The starting design is a 65-residue minibinder modelled against the protein-export chaperone SecB from an unclassified Nitrospirota bacterium. Every structure and effect described here is predicted, and none comes from measurement.

Target sequence: MGIDTGINFVGISLTEIDFKLNKNFKPPKDGISVDIIFKTKNSFSQDKKTLNVTLSATLFERTKNKPFMMKVSVEGIFKAKNYKELLKFSKVHAPAHLFPFIREVVGNTTMKANIPPLLLPPFNLSAMLSAKKAKNPL

Starting design: RPIYRNIHFENASPEQQKLIDKRVDELNKLFEKAYKEGDGELWQRTFQALEEFIIAVMFVLMLQQ

Computed backbone of the complex, before any changes:
């Protein structure tokens, strides 16, 4: 349920996407550690009635043996009649709006590169569970 | 094979990042347990907890700006 008297969420824009597949990646036997770096930034207009919030995620920047490199940045734009309400509203709502957008971009890009989703549940979790339980091998 | 998460927030202080690492380590143990036991419900709850934690951290860090 929205609380929006005097506050206008203008929209979300994808502002940066960088992706490079590592065709030579060899998955470690112990499992894969997904290295994610998040960065948030906000800026106000001169009249303090517009707030731009940027959320960035960089995957595998700190990893040498990695399946891919990816950076995604999204920007949310919020407008309100006064500064105090703008600040409170955007800080409460911006992460909840922006993070799912990044998750969708990462999921879509990795799916198109035939990489299992990293920020989403497995596509067929029910089938995966049934297969693992039904295979009770030694 | 198991998938672990290693999450860094550039806006976090080193002390804040230590607390974040501790929580992420706890969640990684639950992911491993869910994988080993084939427990999809635990996996889904753990993933939801991770997402809620990430959003909560972002909320806290944005208040500091």
């Amino acid at each position: 349920m929205g609380i929006d008297t005097g506050i206008n969420f203008v929209g979300i824009s994808l502002t940066e996407i960088d992706f490079k597949l590592n065709k030579n990646f060899k998955p470690p036997k112990d499992g894969i550690s997904v290295d994610i770096i998040f960065k948030t930034k906000n800026s106000f207009s001169q009249d303090k009635k517009t707030l731009n919030v940027t959320l960035s995620a960089t995957l595998f920047e700190r990893t040498k043996n990695k399946p891919f490199m990816m950076k995604v940045s999204v920007e949310g734009i919020f407008k309100a009649k006064n500064y105090k309400e703008l600040l409170k509203f955007s800080k409460v709502h911006a992460p909840a709006h922006l993070f799912p957008f990044i998750r969708e971009v990462v999921g879509n890009t990795t799916m198109k590169a035939n990489i299992p989703p990293l920020l989403l549940p497995p596509f067929n979790l029910s089938a995966m569970l049934s297969a693992k339980k039904a295979k009770n091998p030694l | 094979r198991p998938i672990y998460r290693n999450i860094h927030f550039e806006n976090a202080s080193p002390e804040q990042q230590k607390l974040i690492d501790k929580r992420v380590d706890e969640l990684n143990k639950l992911f491993e347990k869910a994988y080993k036991e084939g427990d999809g419900e635990l996996w889904q709850r753990t993933f939801q907890a991770l997402e809620e934690f990430i959003i909560a951290v972002m909320f806290v860090l944005m208040l500091q700006q």

The binder sits on SecB using a strand and a helix. Its first strand and the flanking loops pair with the target's stretch from I32 to F38, through backbone hydrogen bonds made by P2, Y4, N6, H8 and E10. Its second helix lays I54, I55 and M58 on a largely hydrophobic surface that includes target F38, L55, P95 and F99. Earlier in that helix, W43 and F47 meet the target loop around P121, and E51 forms a salt bridge with target R103.

Each mutant is compared with the incumbent, the best design so far. Swaps always name binder residues.

## Mutant 1: R1N and Y4F

The predicted effect of R1N with Y4F, judged against the starting design, is a large reduction in binding. R1, at the binder's tip, hydrogen-bonds to the backbone of target P28 and touches target G31. Y4 pairs with target I32 and V34 and rests against S33 between them. The mutant cannot be placed reliably on the target. Phenylalanine could make the same backbone bonds as tyrosine, while asparagine has less reach than arginine, but the two swaps cannot be judged separately here.

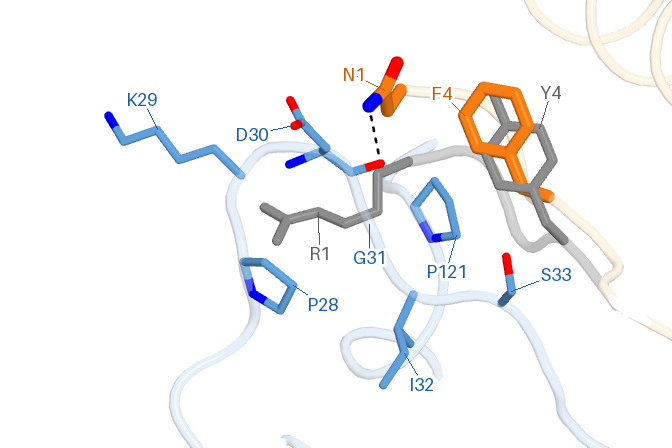
R1N and Y4F near target P28, G31, I32 and S33, with old side chains in gray, new ones in orange and target residues in blue. Only one of the repeated predictions is pictured each time, with dashes for its possible hydrogen bonds; the text counts only contacts that most of the models share.

## Mutant 2: M62V

M62V is a probable wash for predicted binding. Near the end of the second helix, M62 reaches target V53, K91 and P95, and its backbone hydrogen-bonds to K91. The shorter valine keeps only the packing against K91, which suggests that methionine's extra reach is dispensable. The starting design remains the incumbent.

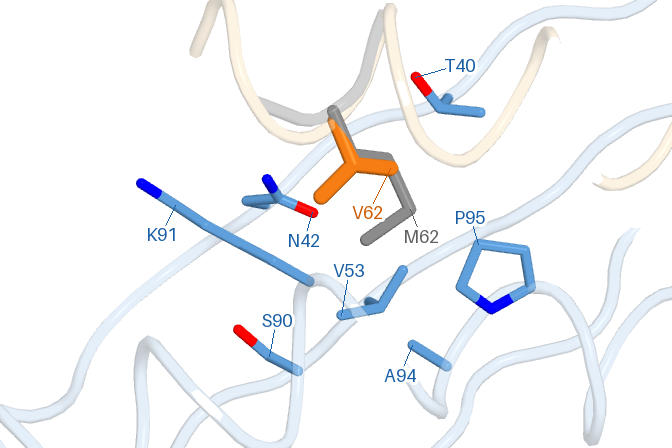
M62V beside target V53, K91 and P95.

## Mutant 3: E10Q

E10Q is predicted to weaken binding greatly. Just past the binder's strand, E10 lies against target I37 and K39 and shares a backbone hydrogen bond with target F38. Glutamine has nearly the same shape without the charge, yet no convincing complex emerges. A plausible reason is the lost attraction to the positively charged K39.

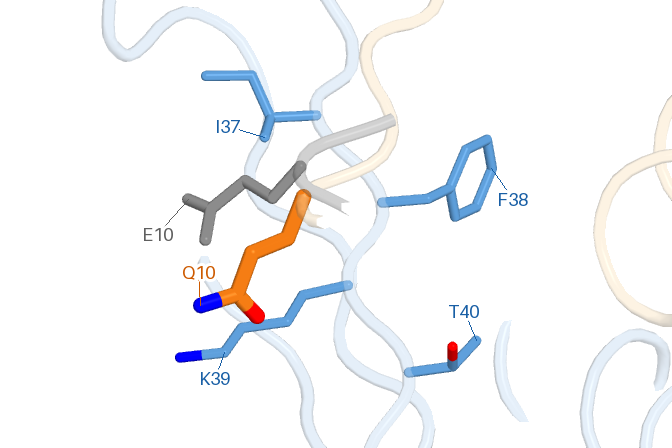
E10Q overlaid on the earlier design's pose, with target I37, F38 and K39.

## Mutant 4: Q44L

With Q44L on the binder, computed binding is far down against the incumbent. Q44, early in the second helix, touches target L125. Leucine might seem a natural partner for another leucine, but the mutant's placement becomes uncertain. That single old contact does not explain so large a loss.

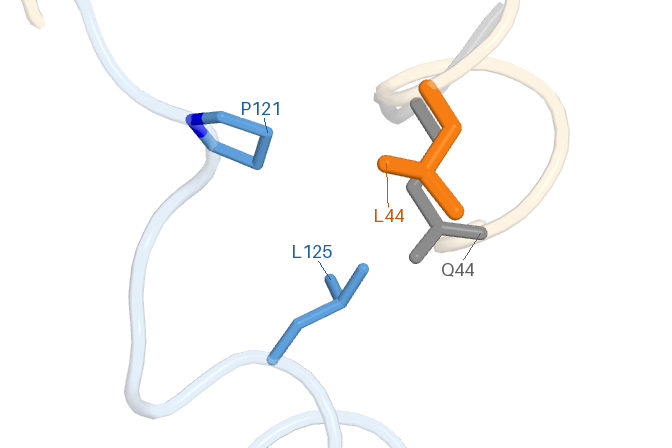
Q44L near target P121 and L125.

## Mutant 5: P2K

Once P2K is in the sequence, affinity is expected to be lower. Lysine keeps this loop position's backbone bond with target I32. Elsewhere, binder Y4 loses its packing against target S33, and binder Q65 its bond to the backbone of target N42. Proline restricts backbone motion, so it may help by steadying the entry to the strand.

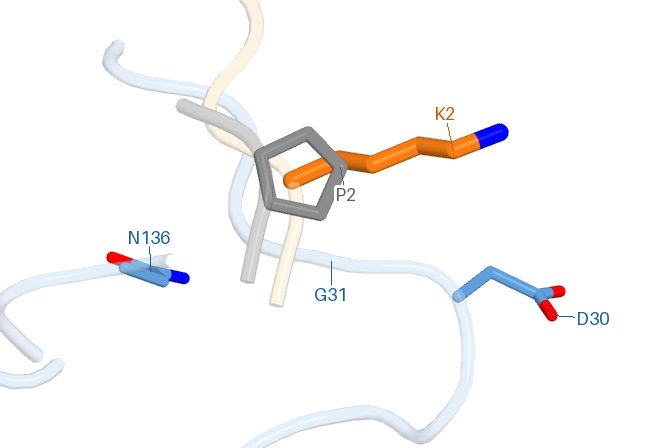
P2K with target D30, G31 and N136.

## Mutant 6: E51R

As a variant of the incumbent, E51R is predicted to be a much weaker binder. E51 lies against target F99 while pairing with target R103. The swap would set one positive charge opposite another, and that repulsion probably contributes to the lack of any dependable bound arrangement.

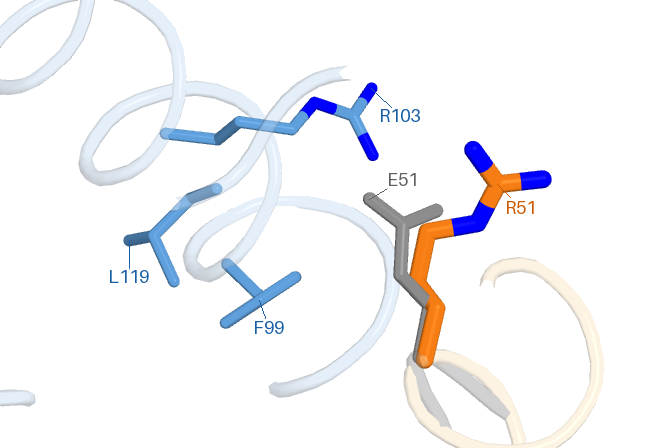
E51R overlaid on the earlier design's pose, with target F99, R103 and L119.

## Mutant 7: R1G and M58R

The modelled effect of R1G with M58R is a steep reduction in binding, with no trustworthy fit to the target. Glycine removes the side chain that reaches target P28. M58 sits among target F38, T40, L55 and P95, a mostly nonpolar setting where arginine's charge would be costly to bury. Either swap could contribute.

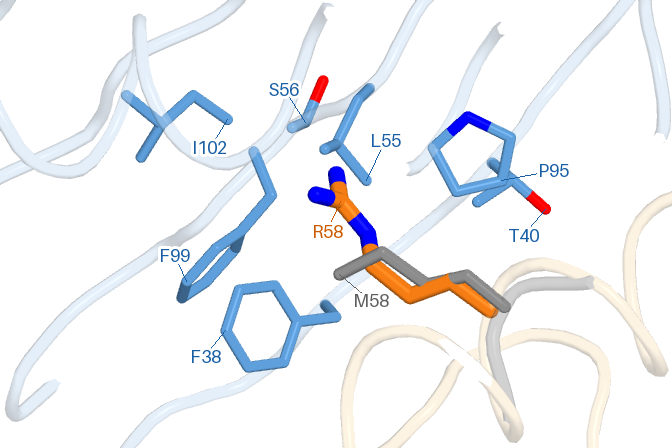
M58R overlaid on the earlier design's pose, among target F38, T40, L55 and P95.

## Mutant 8: M58K

M58K alone is a probable severe impairment to modelled binding. Methionine's contacts with target F38, T40, L55 and P95 give way to an uncertain placement. Lysine is similarly long and flexible, so its charge is the likely problem. By analogy, M58R may have been enough to undo the previous mutant.

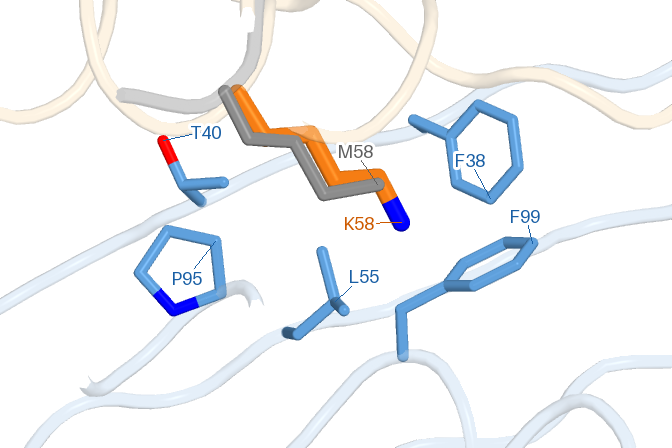
M58K overlaid on the earlier design's pose, among target F38, L55, P95 and F99.

## Mutant 9: G38W

G38W weakens predicted binding. Binder G38, in the loop before the second helix, only grazes target L129 and K133. Tryptophan gains a contact with target M128, but binder Y4 loses target S33 and binder F47 loses target P121. The bulky ring, or the loss of glycine's flexibility, may shift how the binder sits. The starting design is still the incumbent.

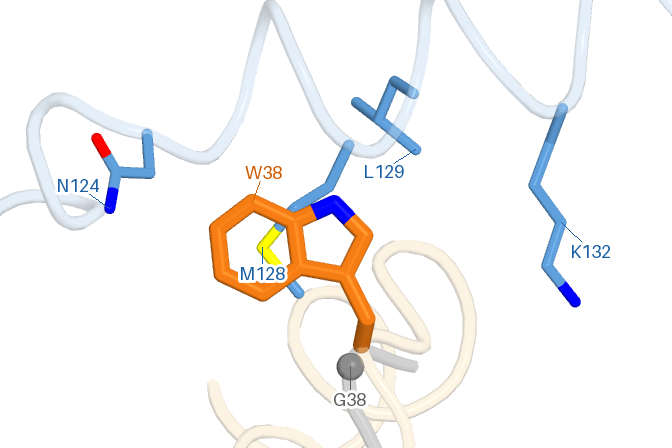
G38W near target N124, M128, L129 and K132.

## Mutant 10: G40P and F47A

With G40P and F47A on the binder, predicted binding is up. G40, at the start of the second helix, brushes target L125 and L129, whereas proline makes no lasting contact. F47 covers target L119, L120 and P121, and alanine keeps only L120. Elsewhere, binder P2 gains target G31 and binder M62 gains target A94, while binder Y4 loses target S33.

Proline often suits the first turn of a helix, and a smaller side chain at binder position 47 may let the helix settle more comfortably. Neither swap is tested alone, so the credit belongs to the pair. Both pass into the new incumbent.

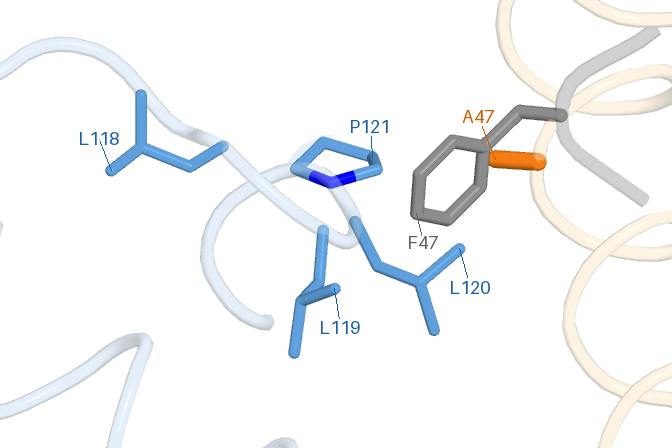
F47A beside target L118, L119, L120 and P121.

## Mutant 11: F9I and M62R

Once F9I and M62R are in the sequence, computed affinity is much lower. On the binder's strand, F9 presses against target F38, which isoleucine hardly reaches. M62R trades packing with target V53, A94 and P95 for a contact with target K91 and hydrogen bonds to target T40, N42 and the S90 backbone. Binder P2, E10 and N11 also lose contacts. The new polar bonds apparently fail to repay the lost packing, though each swap's share is unknown.

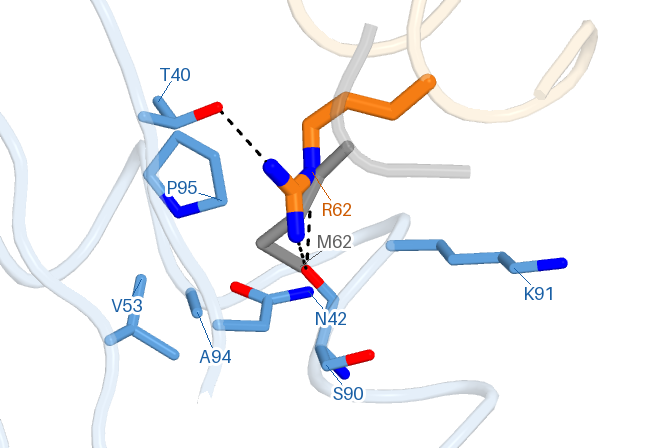
M62R among target T40, N42, V53, S90 and K91.

## Mutant 12: E51Q

As a variant of the incumbent, E51Q is expected to be a far weaker binder. Glutamine could still lie against target F99, but it cannot form the salt bridge with target R103, and the binder finds no settled position. Read alongside E51R, this suggests that avoiding repulsion is not enough and that the negative charge itself matters.

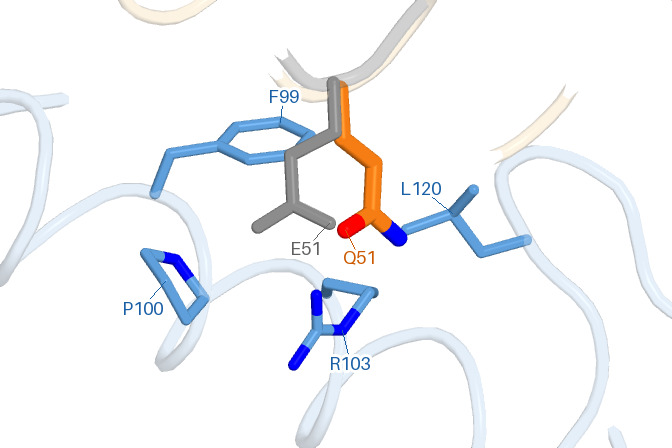
E51Q overlaid on the earlier design's pose, with target F99, P100 and R103.

## Mutant 13: E51M and I54F

The computed effect of E51M with I54F is a large reduction in binding, and the complex is too uncertain to show new contacts. Methionine again removes the charge facing target R103. I54 already fits against target F38 and F99, where another ring might crowd. The earlier E51 mutants suggest that the lost charge could suffice, so I54F cannot be judged on its own.

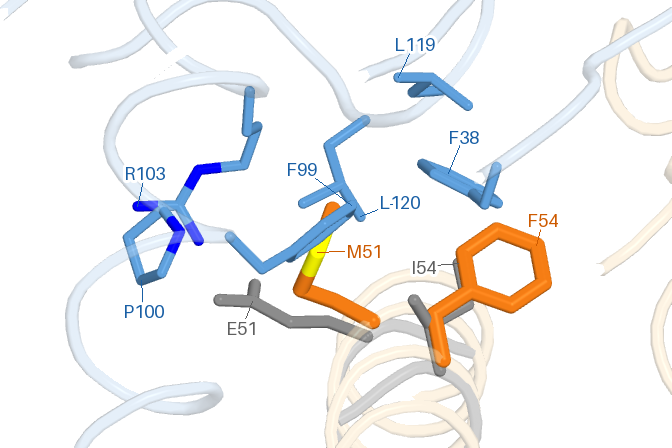
E51M and I54F overlaid on the earlier design's pose, with target F38, F99 and R103.

## Mutant 14: R5F

R5F is a probable improvement in predicted binding. In the incumbent, R5 extends from the strand to hydrogen-bond with the backbone of target L118. Phenylalanine instead nestles against target V34 and P121. Covering these nonpolar residues seems to outweigh the lost bond, even though binder I7 loses target I36 and binder W43 loses target P121. R5F joins G40P and F47A in the incumbent.

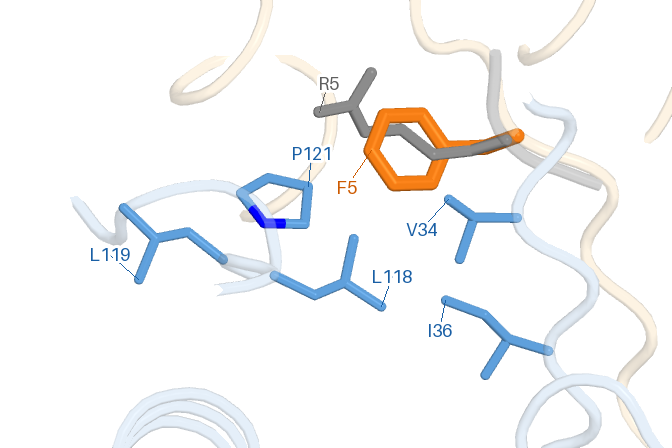
R5F among target V34, I36, L118 and P121.

## Mutant 15: L63V

L63V leaves modelled binding about unchanged. Near the binder's C-terminus, leucine and valine both lean on target K91. The smaller side chain appears sufficient but brings no advantage, so the incumbent keeps L63.

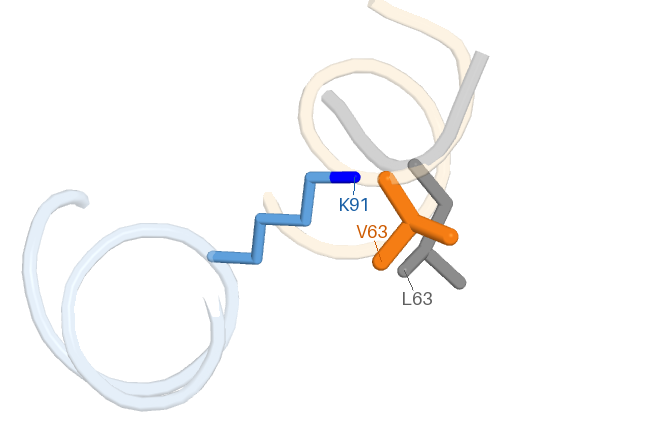
L63V beside target K91.

## Mutant 16: R1H

With R1H on the binder, predicted binding is essentially flat. In the incumbent, R1 touches target P27 and I32 and bonds to the backbone of target P28. Histidine keeps only P27, while binder I3 picks up target L119. Arginine therefore seems replaceable in this background, although the swap is not carried forward.

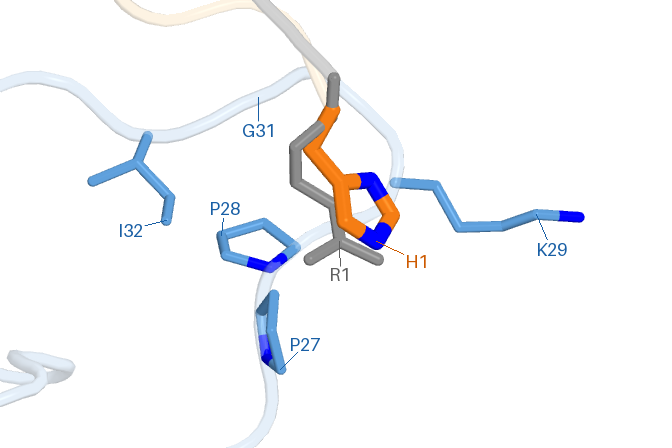
R1H near target P27, P28 and I32.

## Mutant 17: L63W

Once L63W is in the sequence, affinity is expected to be about the same. Tryptophan keeps leucine's contact with target K91 and adds target L51, L87 and S90, while binder M62 gains a backbone hydrogen bond to target N42. The contacts do not explain why this wider footprint brings no benefit. L63 stays.

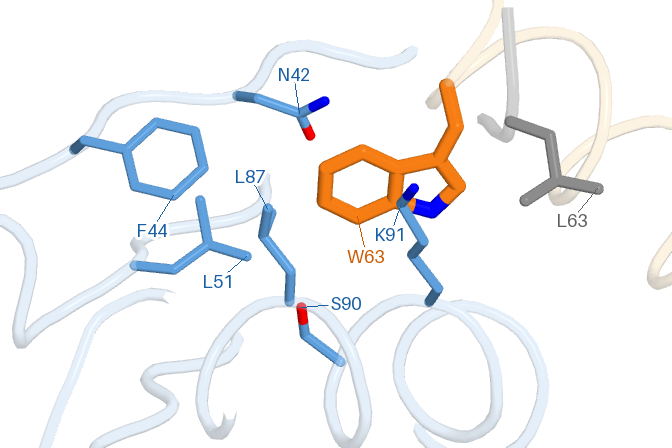
L63W among target L51, L87, S90 and K91.

## Mutant 18: F59V

As a variant of the incumbent, F59V is predicted to be a stronger binder. On the second helix, F59 rests against target K91 and V92, whereas valine meets target V92 and P95. Binder M62 shifts from target P95 to K91. The compact side chain may allow a snugger fit against this helical part of SecB. The swap is kept.

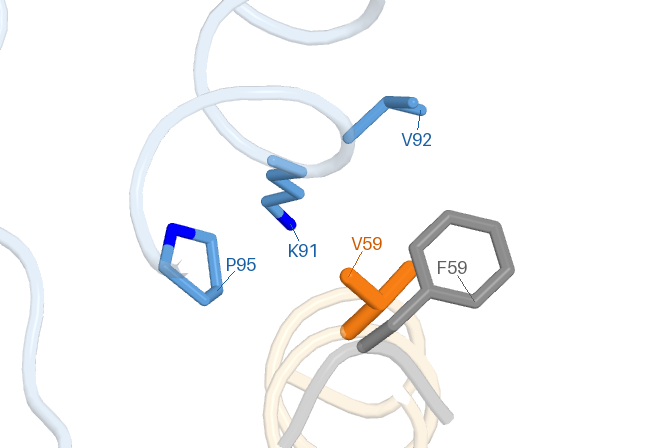
F59V beside target K91, V92 and P95.

## The resulting design

The best design overall carries R5F, G40P, F47A and F59V, and its predicted binding is far better than that of the start.

Final sequence: RPIYFNIHFENASPEQQKLIDKRVDELNKLFEKAYKEGDPELWQRTAQALEEFIIAVMVVLMLQQ

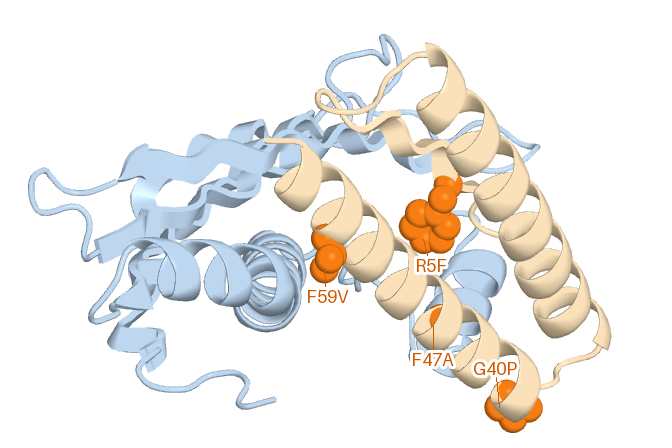
The whole final complex, with the target in pale blue, the binder in pale orange and the side chains changed by R5F, G40P, F47A and F59V as orange spheres.

## What this target wants

The predictions favor a binder strand that pairs with the target backbone from I32 to F38 and adds hydrophobic side chains: F5 against target V34 and the nearby prolines, and I7 and F9 against target F38. On the helix, they favor nonpolar I54, I55 and M58 over the surface formed by target F38, L55, P95 and F99, with a compact valine at binder position 59. A small side chain at binder position 47 is favored in combination with proline at 40.

They also favor two glutamates, E10 and E51, which in the final model form salt bridges with target K39 and R103 respectively. Binder N11 and Q65 add hydrogen bonds around target T40.

Binder positions 1, 62 and 63 tolerate some variation, and a larger footprint does not by itself raise predicted affinity. The changes to avoid most are removing either glutamate's charge and placing a positive charge at position 58. The predictions also argue against Q44L, P2K and G38W, and against the pairs R1N with Y4F and F9I with M62R.